# Mutating a nanobody against prefoldin subunit 2

The target, prefoldin subunit 2: MAAKGKGKTQEQIVAGFQELRQQQRAVAGKISELNGDLKEHEIVIDTLKETESSRKCFRMVGGVLVEHTVEGVLPALINHKEQDKVYIKHIHNIGKGLLF

The starting nanobody: QVQLQESGGGLVQAGGSLRLSCKASGIIFRDSVMTWYRQAPGKERELVALIMTKGGIYTVDSVKGRFTISRDNVQNTVYLEMNNLKPEDTAVYYCNAEDVYSGEAYWGQGTQVTVSS

The two are predicted to dock like this:
């Protein structure tokens, strides 16, 4: 059980470099996935806002105010988008640490 | 060349069913939000349903429980299953694709749905 006295061989240096490259690829892949998720939520949010805006023209004074599922879903989508922004920033900081 | 081709429209009696298809070529279908819109004569185009890249679905209240959107990423096709059709569902139905990475959006040419009483 001794790790002492072992100098680094060329094989150990190459293996260490390959592990770092794999970690950098994994971080880049996660950033790409989160950026896609963020943009998708922006598309859906914009689409639903246009639908909700159309319906605002049918509010009736003295009538029943009707709320549909788009209104209930939109705040959750906005919150998810903000969480993605935070996670992307955090992952970028991890990636900077890996680049040295 | 991008092409979205709707099919499955036609004339149907009230209470009947139709299944619309939109086959996509020239896009990265799995990366696109797919949306069905409809436009009746003299009215503005309106959202009917959308489906996200991982299957999240939103459907407007007027068709909820009657219409179901789905996608097949192997066949590059989005579907709209329409049940218990009503005369007010009469419209040209359009397929829309928007790529979540590039933001490029494309429209099909539309398919007519006519519901008789």
């Amino acid at each position: 059980m001794a790790a002492k006295g072992k100098g680094k061989t060329q094989e150990q240096i190459v293996a260490g470099f390959q592990e770092l490259r794999q970690q950098q690829r994994a971080v880049a892949g996660k950033i790409s996935e989160l950026n896609g998720d963020l943009k998708e939520h922006e598309i859906v949010i914009d689409t639903l806002k246009e639908t909700e805006s159309s319906r605002k023209c049918f509010r009736m004074v003295g009538g029943v105010l009707v709320e549909h599922t788009v209104e209930g879903v939109l705040p959750a989508l906005i919150n998810h988008k903000e969480q993605d922004k935070v996670y992307i920033k955090h992952i970028h900081n991890i990636g900077k640490g890996l680049l040295f | 060349q991008v092409q979205l081709q709707e099919s499955g429209g036609g004339l149907v009696q009230a209470g009947g069913s139709l299944r619309l298809s939109c086959k996509a070529s020239g896009i990265i279908f799995r990366d696109s939000v797919m949306t069905w819109y409809r436009q009746a004569p003299g009215k503005e185009r309106e959202l009917v349903a959308l489906i996200m890249t991982k299957g999240g679905i939103y459907t407007v209240d007027s068709v909820k429980g009657r219409f179901t959107i789905s996608r097949d990423n192997v066949q590059n096709t989005v579907y709209l299953e329409m049940n218990n059709l009503k005369p007010e569902d009469t419209a040209v139905y359009y397929c829309n694709a928007e790529d979540v990475y590039s933001g490029e959006a494309y429209w099909g040419q539309g398919t007519q749905v006519t519901v008789s009483s």

The site combines a helical surface, including target E40, I43, V44, T47, L48 and L77, with strands that include K56 to V61, L65 and E67. The binder initially meets the helices with its CDR loops and framework L47.

All structures and outcomes here are model predictions rather than experimental results. Numbering is sequential along each chain, not an antibody scheme. Each round mutates the parent, the best design so far. Mutated residues are always the binder's, and their contact partners the target's.

## Round 1: T to L at position 53

T53, in CDR2, hydrogen-bonds to target E40 through both backbone and side chain. Does leucine help or harm?

It harms predicted binding, and the parent stays. The variant has no reliable pose. Leucine lacks threonine's hydroxyl, so it probably leaves E40 short of a partner.

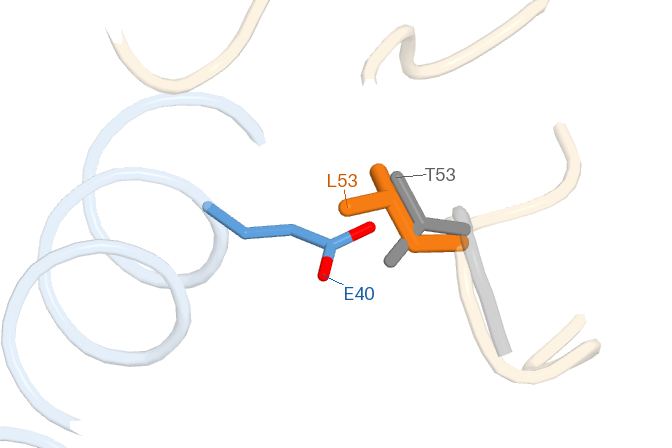
T to L at position 53 by target E40, with the variant laid onto the parent's pose (old side chain gray, new one orange, target blue). The close-ups each come from a single predicted structure, whose polar contacts are dashed; only those that persist from model to model count as bonds in the text.

## Round 2: E to Q at position 98

E98, in CDR3, rests against target I43. Should glutamine be avoided?

No, it boosts predicted binding, and this becomes the parent. Q98 keeps the same contact. A neutral amide may sit more comfortably than a charge beside hydrophobic I43.

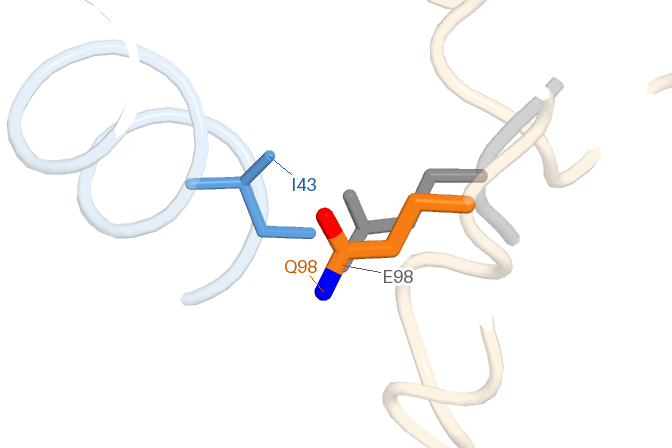
E to Q at position 98, with target I43.

## Round 3: Y to W at position 58

Y58, in CDR2, lies on a hydrophobic patch of target V44, L48 and L77. What's the verdict on tryptophan?

Neutral: predicted binding is about unchanged, so the parent stays. W58 keeps those partners and also reaches C57, R59 and V73. The patch seems to tolerate a larger ring without rewarding it.

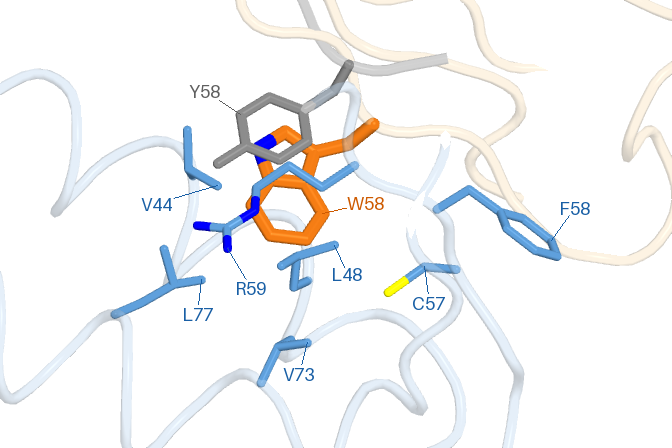
Y to W at position 58, with target V44, L48, C57, R59, V73 and L77.

## Round 4: T to G at position 59, D to E at position 99

T59, in CDR2, has no lasting target contact, and D99, in CDR3, grazes I43. Does this pair raise, lower or preserve binding?

It raises predicted binding, and both mutations are kept. G59 forms a backbone-to-backbone hydrogen bond with target F58, while E99 still only grazes I43. Pairing with the target's strand is a plausible reason, though neither mutation is tried alone.

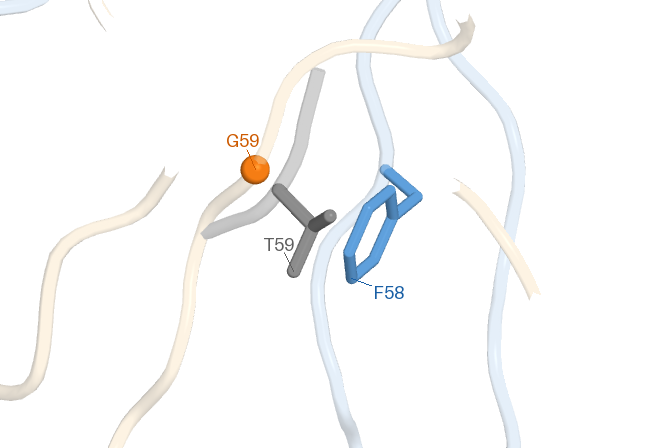
T to G at position 59 by target F58, with the old binder laid onto the new pose.

## Round 5: V to N at position 33, M to R at position 52

V33, in CDR1, touches target E40 and I43. M52, in CDR2, touches E40 and V44. Do these mutations help or harm?

They harm predicted binding severely and are dropped. No dependable pose emerges. Two nonpolar side chains facing the helix turn polar at once, and either could be responsible.

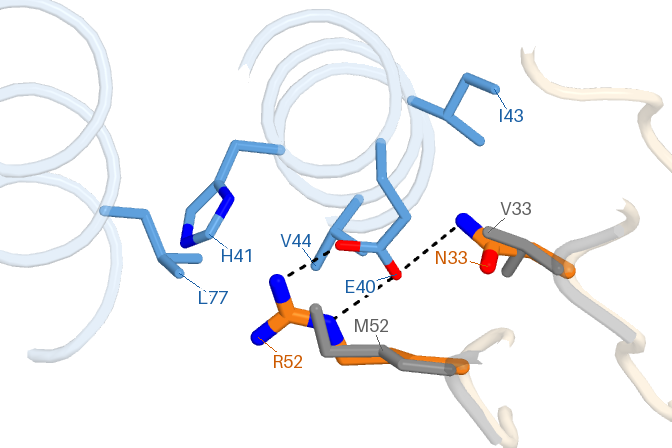
V to N at position 33 and M to R at position 52, with target E40, I43 and V44.

## Round 6: Y to R at position 58

In the current parent, Y58 touches target V44, L48, R59, V73 and L77. Should arginine be avoided?

Yes, predicted binding drops, and the parent stays. Binder L47 gains contact with target T47, but R58 leaves the hydrophobic patch and lies against target R59. Lost packing and repulsion between positive charges probably both matter.

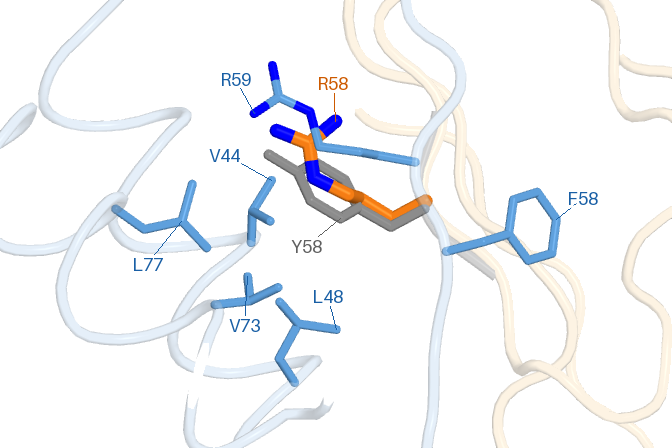
Y to R at position 58, with target V44, L48, R59, V73 and L77.

## Round 7: M to H at position 52

M52 lies across target E40 and V44. What's the verdict on histidine?

Very unfavourable: predicted binding is far weaker, and M52 stays. The model finds no convincing pose. A rigid, polar ring probably cannot fill this space as flexible, nonpolar methionine does.

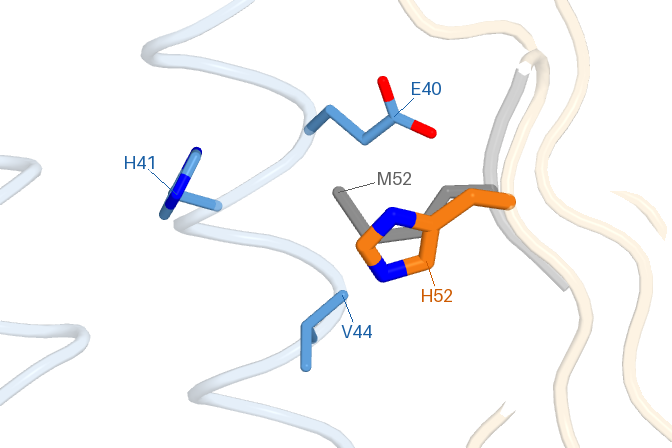
M to H at position 52, with target E40, H41 and V44.

## Round 8: Y to T at position 58

Consider Y58 again, spanning the hydrophobic patch and target R59. Does threonine raise, lower or preserve binding?

It lowers predicted binding and is dropped. T58 touches only L48, and seems too short to cover the patch.

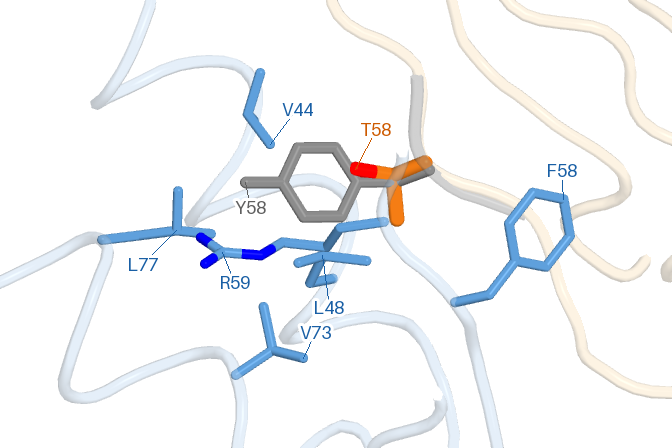
Y to T at position 58, with target V44, L48, R59, V73 and L77.

## Round 9: L to G at position 50, T to K at position 53

L50, in CDR2, covers target V44 and T47, while T53 bonds to E40. Does the pair help or harm?

It harms predicted binding, and the parent stays. G50 has no stable contact, and K53 keeps the backbone bond to E40 but not the side-chain one. Binder Y58 loses L48 and L77, although binder L47 and I57 gain contacts. A cavity at position 50 may contribute, but the effects cannot be separated.

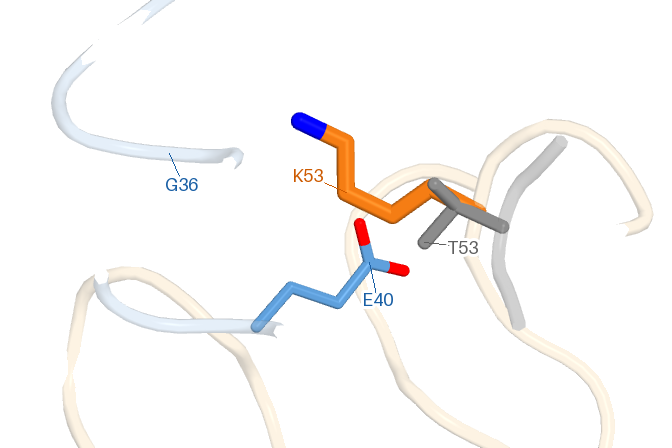
T to K at position 53, with target G36 and E40.

## Round 10: M to N at position 52

M52 reaches both target E40 and V44. Should asparagine be avoided?

Yes, predicted binding falls steeply, and M52 stays. N52 touches E40 but misses V44. Binder Y58 loses L48, and binder R38 nears the like-charged target R55, although binder K54 gains a salt bridge to E40. As with histidine, losing nonpolar cover over V44 is a likely cause.

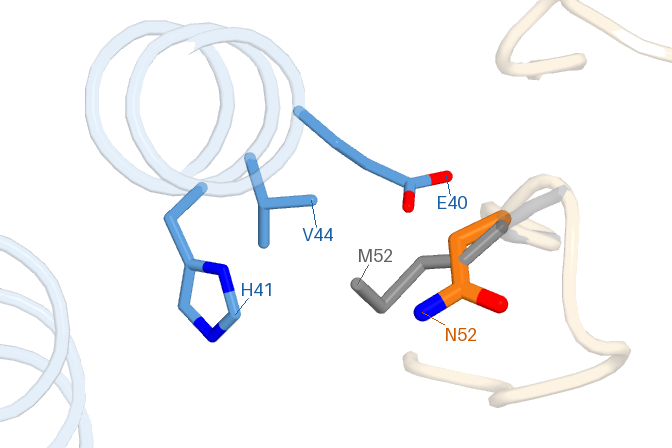
M to N at position 52, with target E40, H41 and V44.

## Round 11: T to R at position 53, V to I at position 100

T53 bonds to target E40, and V100, in CDR3, touches G36, K39 and E40. What's the verdict on this pair?

Neutral: predicted binding hardly moves, and neither is kept. R53 retains the backbone bond, forms a salt bridge with E40 and reaches G36. I100 has valine's contacts. The salt bridge may stand in for threonine's hydroxyl bond.

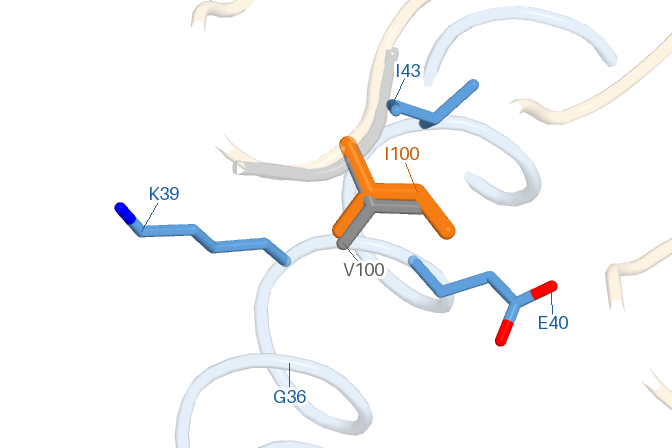
V to I at position 100, with target G36, K39, E40 and I43.

## Round 12: V to R at position 33, E to Y at position 99

V33 sits against target E40 and I43, which E99 only brushes. Do the mutations raise, lower or preserve binding?

They lower predicted binding and are dropped. R33 trades valine's packing for a hydrogen bond to T47, and Y99 makes no lasting contact. Binder Y58 loses L48 and V100 loses K39, while M52 gains H41. Arginine may be too bulky here, though it is not tried alone.

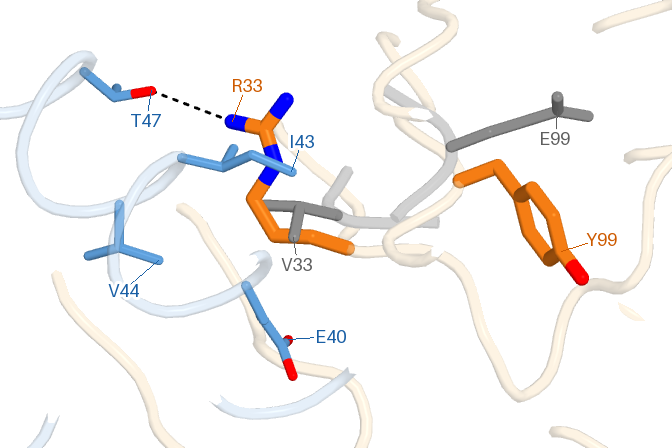
V to R at position 33 and E to Y at position 99, with target E40, I43 and T47.

## Round 13: T to Y at position 53, Y to N at position 58

T53 holds target E40, and Y58 covers the hydrophobic patch. Does changing both help or harm?

It harms predicted binding, so the parent stays. Y53 keeps only the backbone bond, and N58 merely skims target F58 and L65. Binder V33 and M52 gain helix contacts, but I57 loses its packing against target M60. Either mutation could account for the decline.

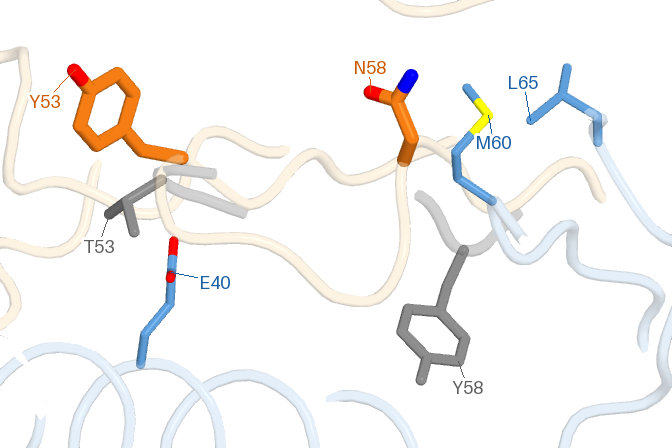
T to Y at position 53 and Y to N at position 58, with target E40, M60 and L65 and the old binder laid onto the new pose.

## Round 14: L to Y at position 50, Y to I at position 58

L50 touches target V44 and T47, and Y58 shares V44 as part of its patch. Should this pair be avoided?

Not necessarily: it is predicted to be neutral, and the parent stays. I58 touches only R59, but Y50 covers V44 and L48. Binder V33 gains V44, and binder L47 gains T47. The new ring may take over part of the old one's job.

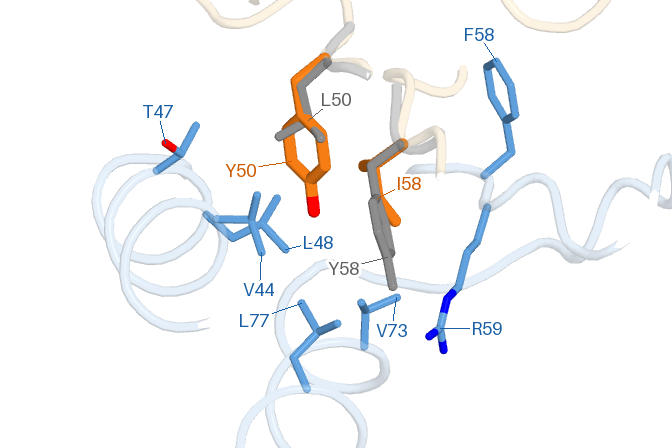
L to Y at position 50 and Y to I at position 58, with target V44, T47, L48 and R59.

## Round 15: T to N at position 53

T53 offers target E40 both its backbone and its hydroxyl. What's the verdict on asparagine?

Unfavourable: predicted binding weakens, and T53 stays. N53 keeps the backbone bond and packing but loses the side-chain bond, while binder M52 gains H41. Polarity alone seems insufficient without the geometry to engage E40.

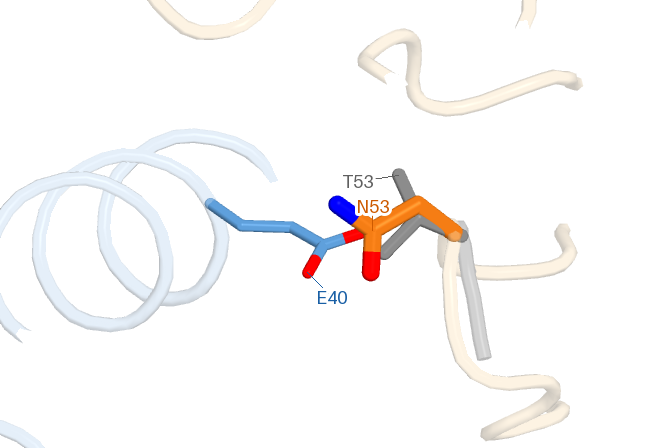
T to N at position 53, with target E40.

## Round 16: K to R at position 54, I to L at position 57

In CDR2, K54 skims target E33 and E40, while I57 lies against M60 and bonds with it backbone to backbone. Do the mutations raise, lower or preserve binding?

They roughly preserve predicted binding and are not kept. R54 makes a salt bridge with E33, and L57 retains both M60 interactions. The bridge may be too exposed to water to add much.

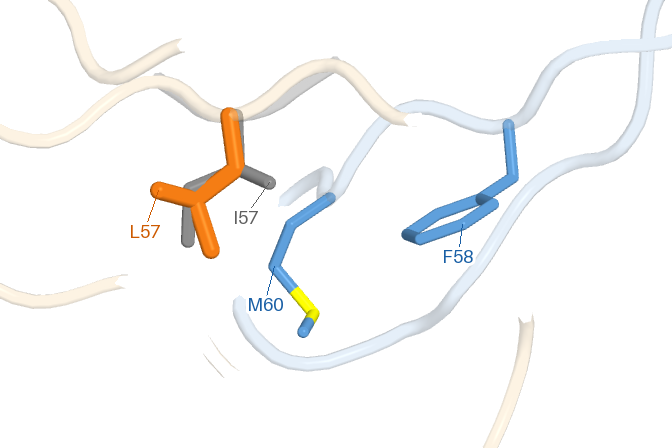
I to L at position 57, with target F58 and M60.

## Round 17: G to V at position 56, Y to F at position 58

G56, in CDR2, has no consistent contact, and Y58 touches target V44, L48, R59, V73 and L77. Does this pair help or harm?

It helps predicted binding, giving a new parent. V56 reaches target R59 and V61. Binder F58 keeps all of tyrosine's partners except V73, while I57 loses its packing against M60. Added cover on the strand, a less polar ring, or both could explain the gain.

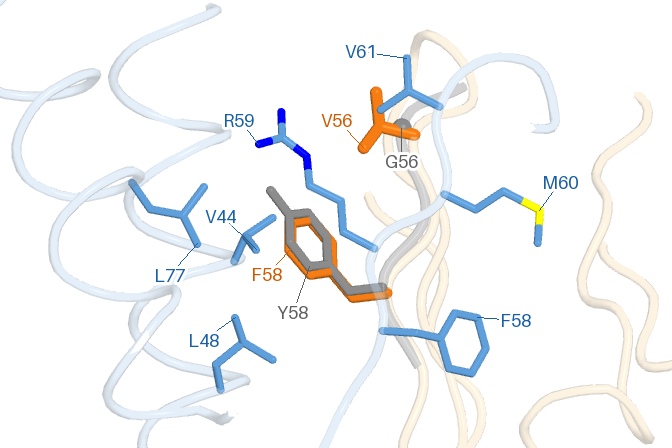
G to V at position 56 and Y to F at position 58, with target V44, L48, R59, V61 and L77.

## Round 18: V to F at position 56, G to M at position 59

V56 rests on target R59 and V61, and G59 bonds to the backbone of target F58. Should these mutations be avoided?

Together, yes: predicted binding drops, and the parent stays. F56 only brushes M60. M59 keeps the backbone bond, so that bond does not require glycine. Binder K64 loses its contact with L65 and its salt bridge to E67. The extra bulk at either position may disturb the fit along the strands.

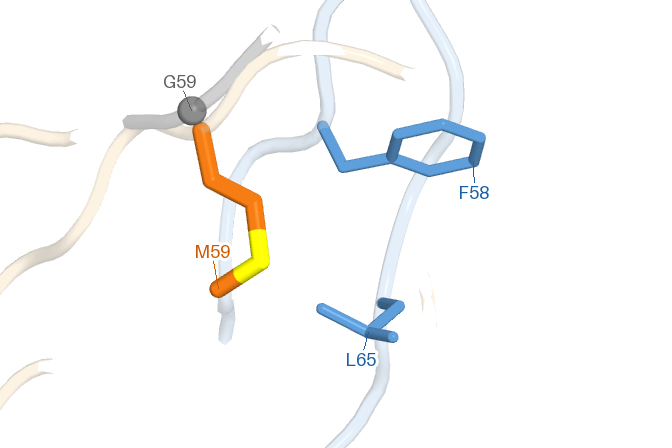
G to M at position 59, with target F58 and L65.

## Round 19: V to E at position 100

V100 touches target G36, K39 and E40. What's the verdict on glutamate?

Favourable: predicted binding improves, and the mutation is kept. E100 touches G36 and E40, and binder M52 gains H41. The contacts do not explain the gain, since the new negative charge sits near E40 and forms no salt bridge with K39.

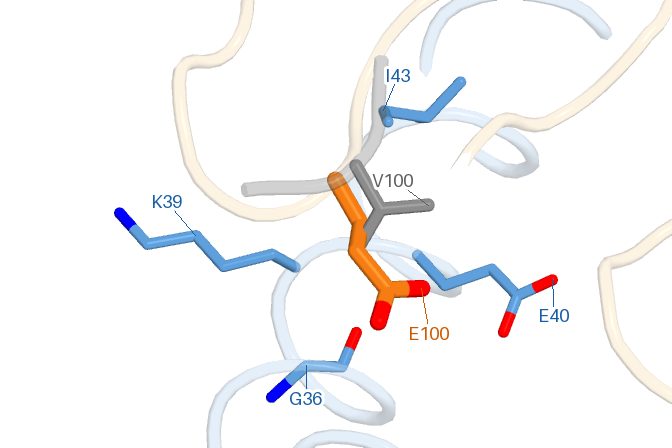
V to E at position 100, with target G36, K39, E40 and I43.

## The resulting design

The best design overall comes from round 19 and carries V56, F58, G59, Q98, E99 and E100. Its modelled interface is confident, and it is predicted to bind far better than the start.

Its sequence: QVQLQESGGGLVQAGGSLRLSCKASGIIFRDSVMTWYRQAPGKERELVALIMTKGVIFGVDSVKGRFTISRDNVQNTVYLEMNNLKPEDTAVYYCNAQEEYSGEAYWGQGTQVTVSS

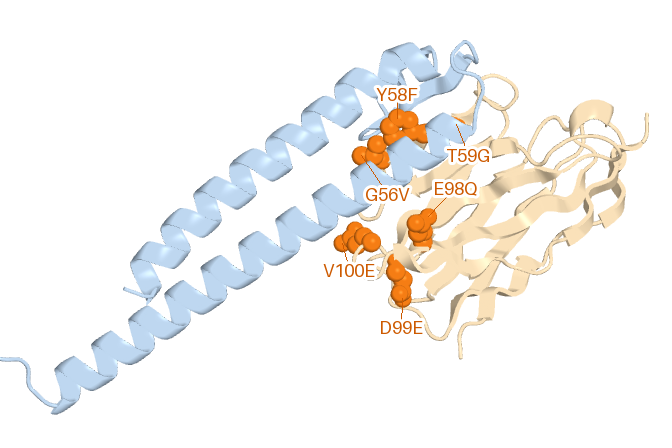
The final complex, target pale blue and binder pale orange, with side chains that differ from the start as orange spheres.

## What this target wants

On the helices, the predictions favor nonpolar cover over target I43, V44, L48 and L77. Binder M52 is especially sensitive, and V33 and L50 are worth keeping, though they are only changed in pairs. Position 58 suits an aromatic ring, and position 98 prefers glutamine to glutamate. Target E40 favors a well-placed partner at position 53: threonine, or possibly arginine.

Along the strands, the predictions favor backbone pairing from binder positions 57, 59 and 61, with valine at 56 and glycine at 59. Framework residues add salt bridges, from binder E46 to target R55 and binder K64 to target E67. Glutamate at position 100 is also favored, for unclear reasons.

The predictions argue against polar replacements for M52, arginine or short polar side chains at 58, replacements at 53 that lose the side-chain link to E40, and enlarging 56 and 59 together.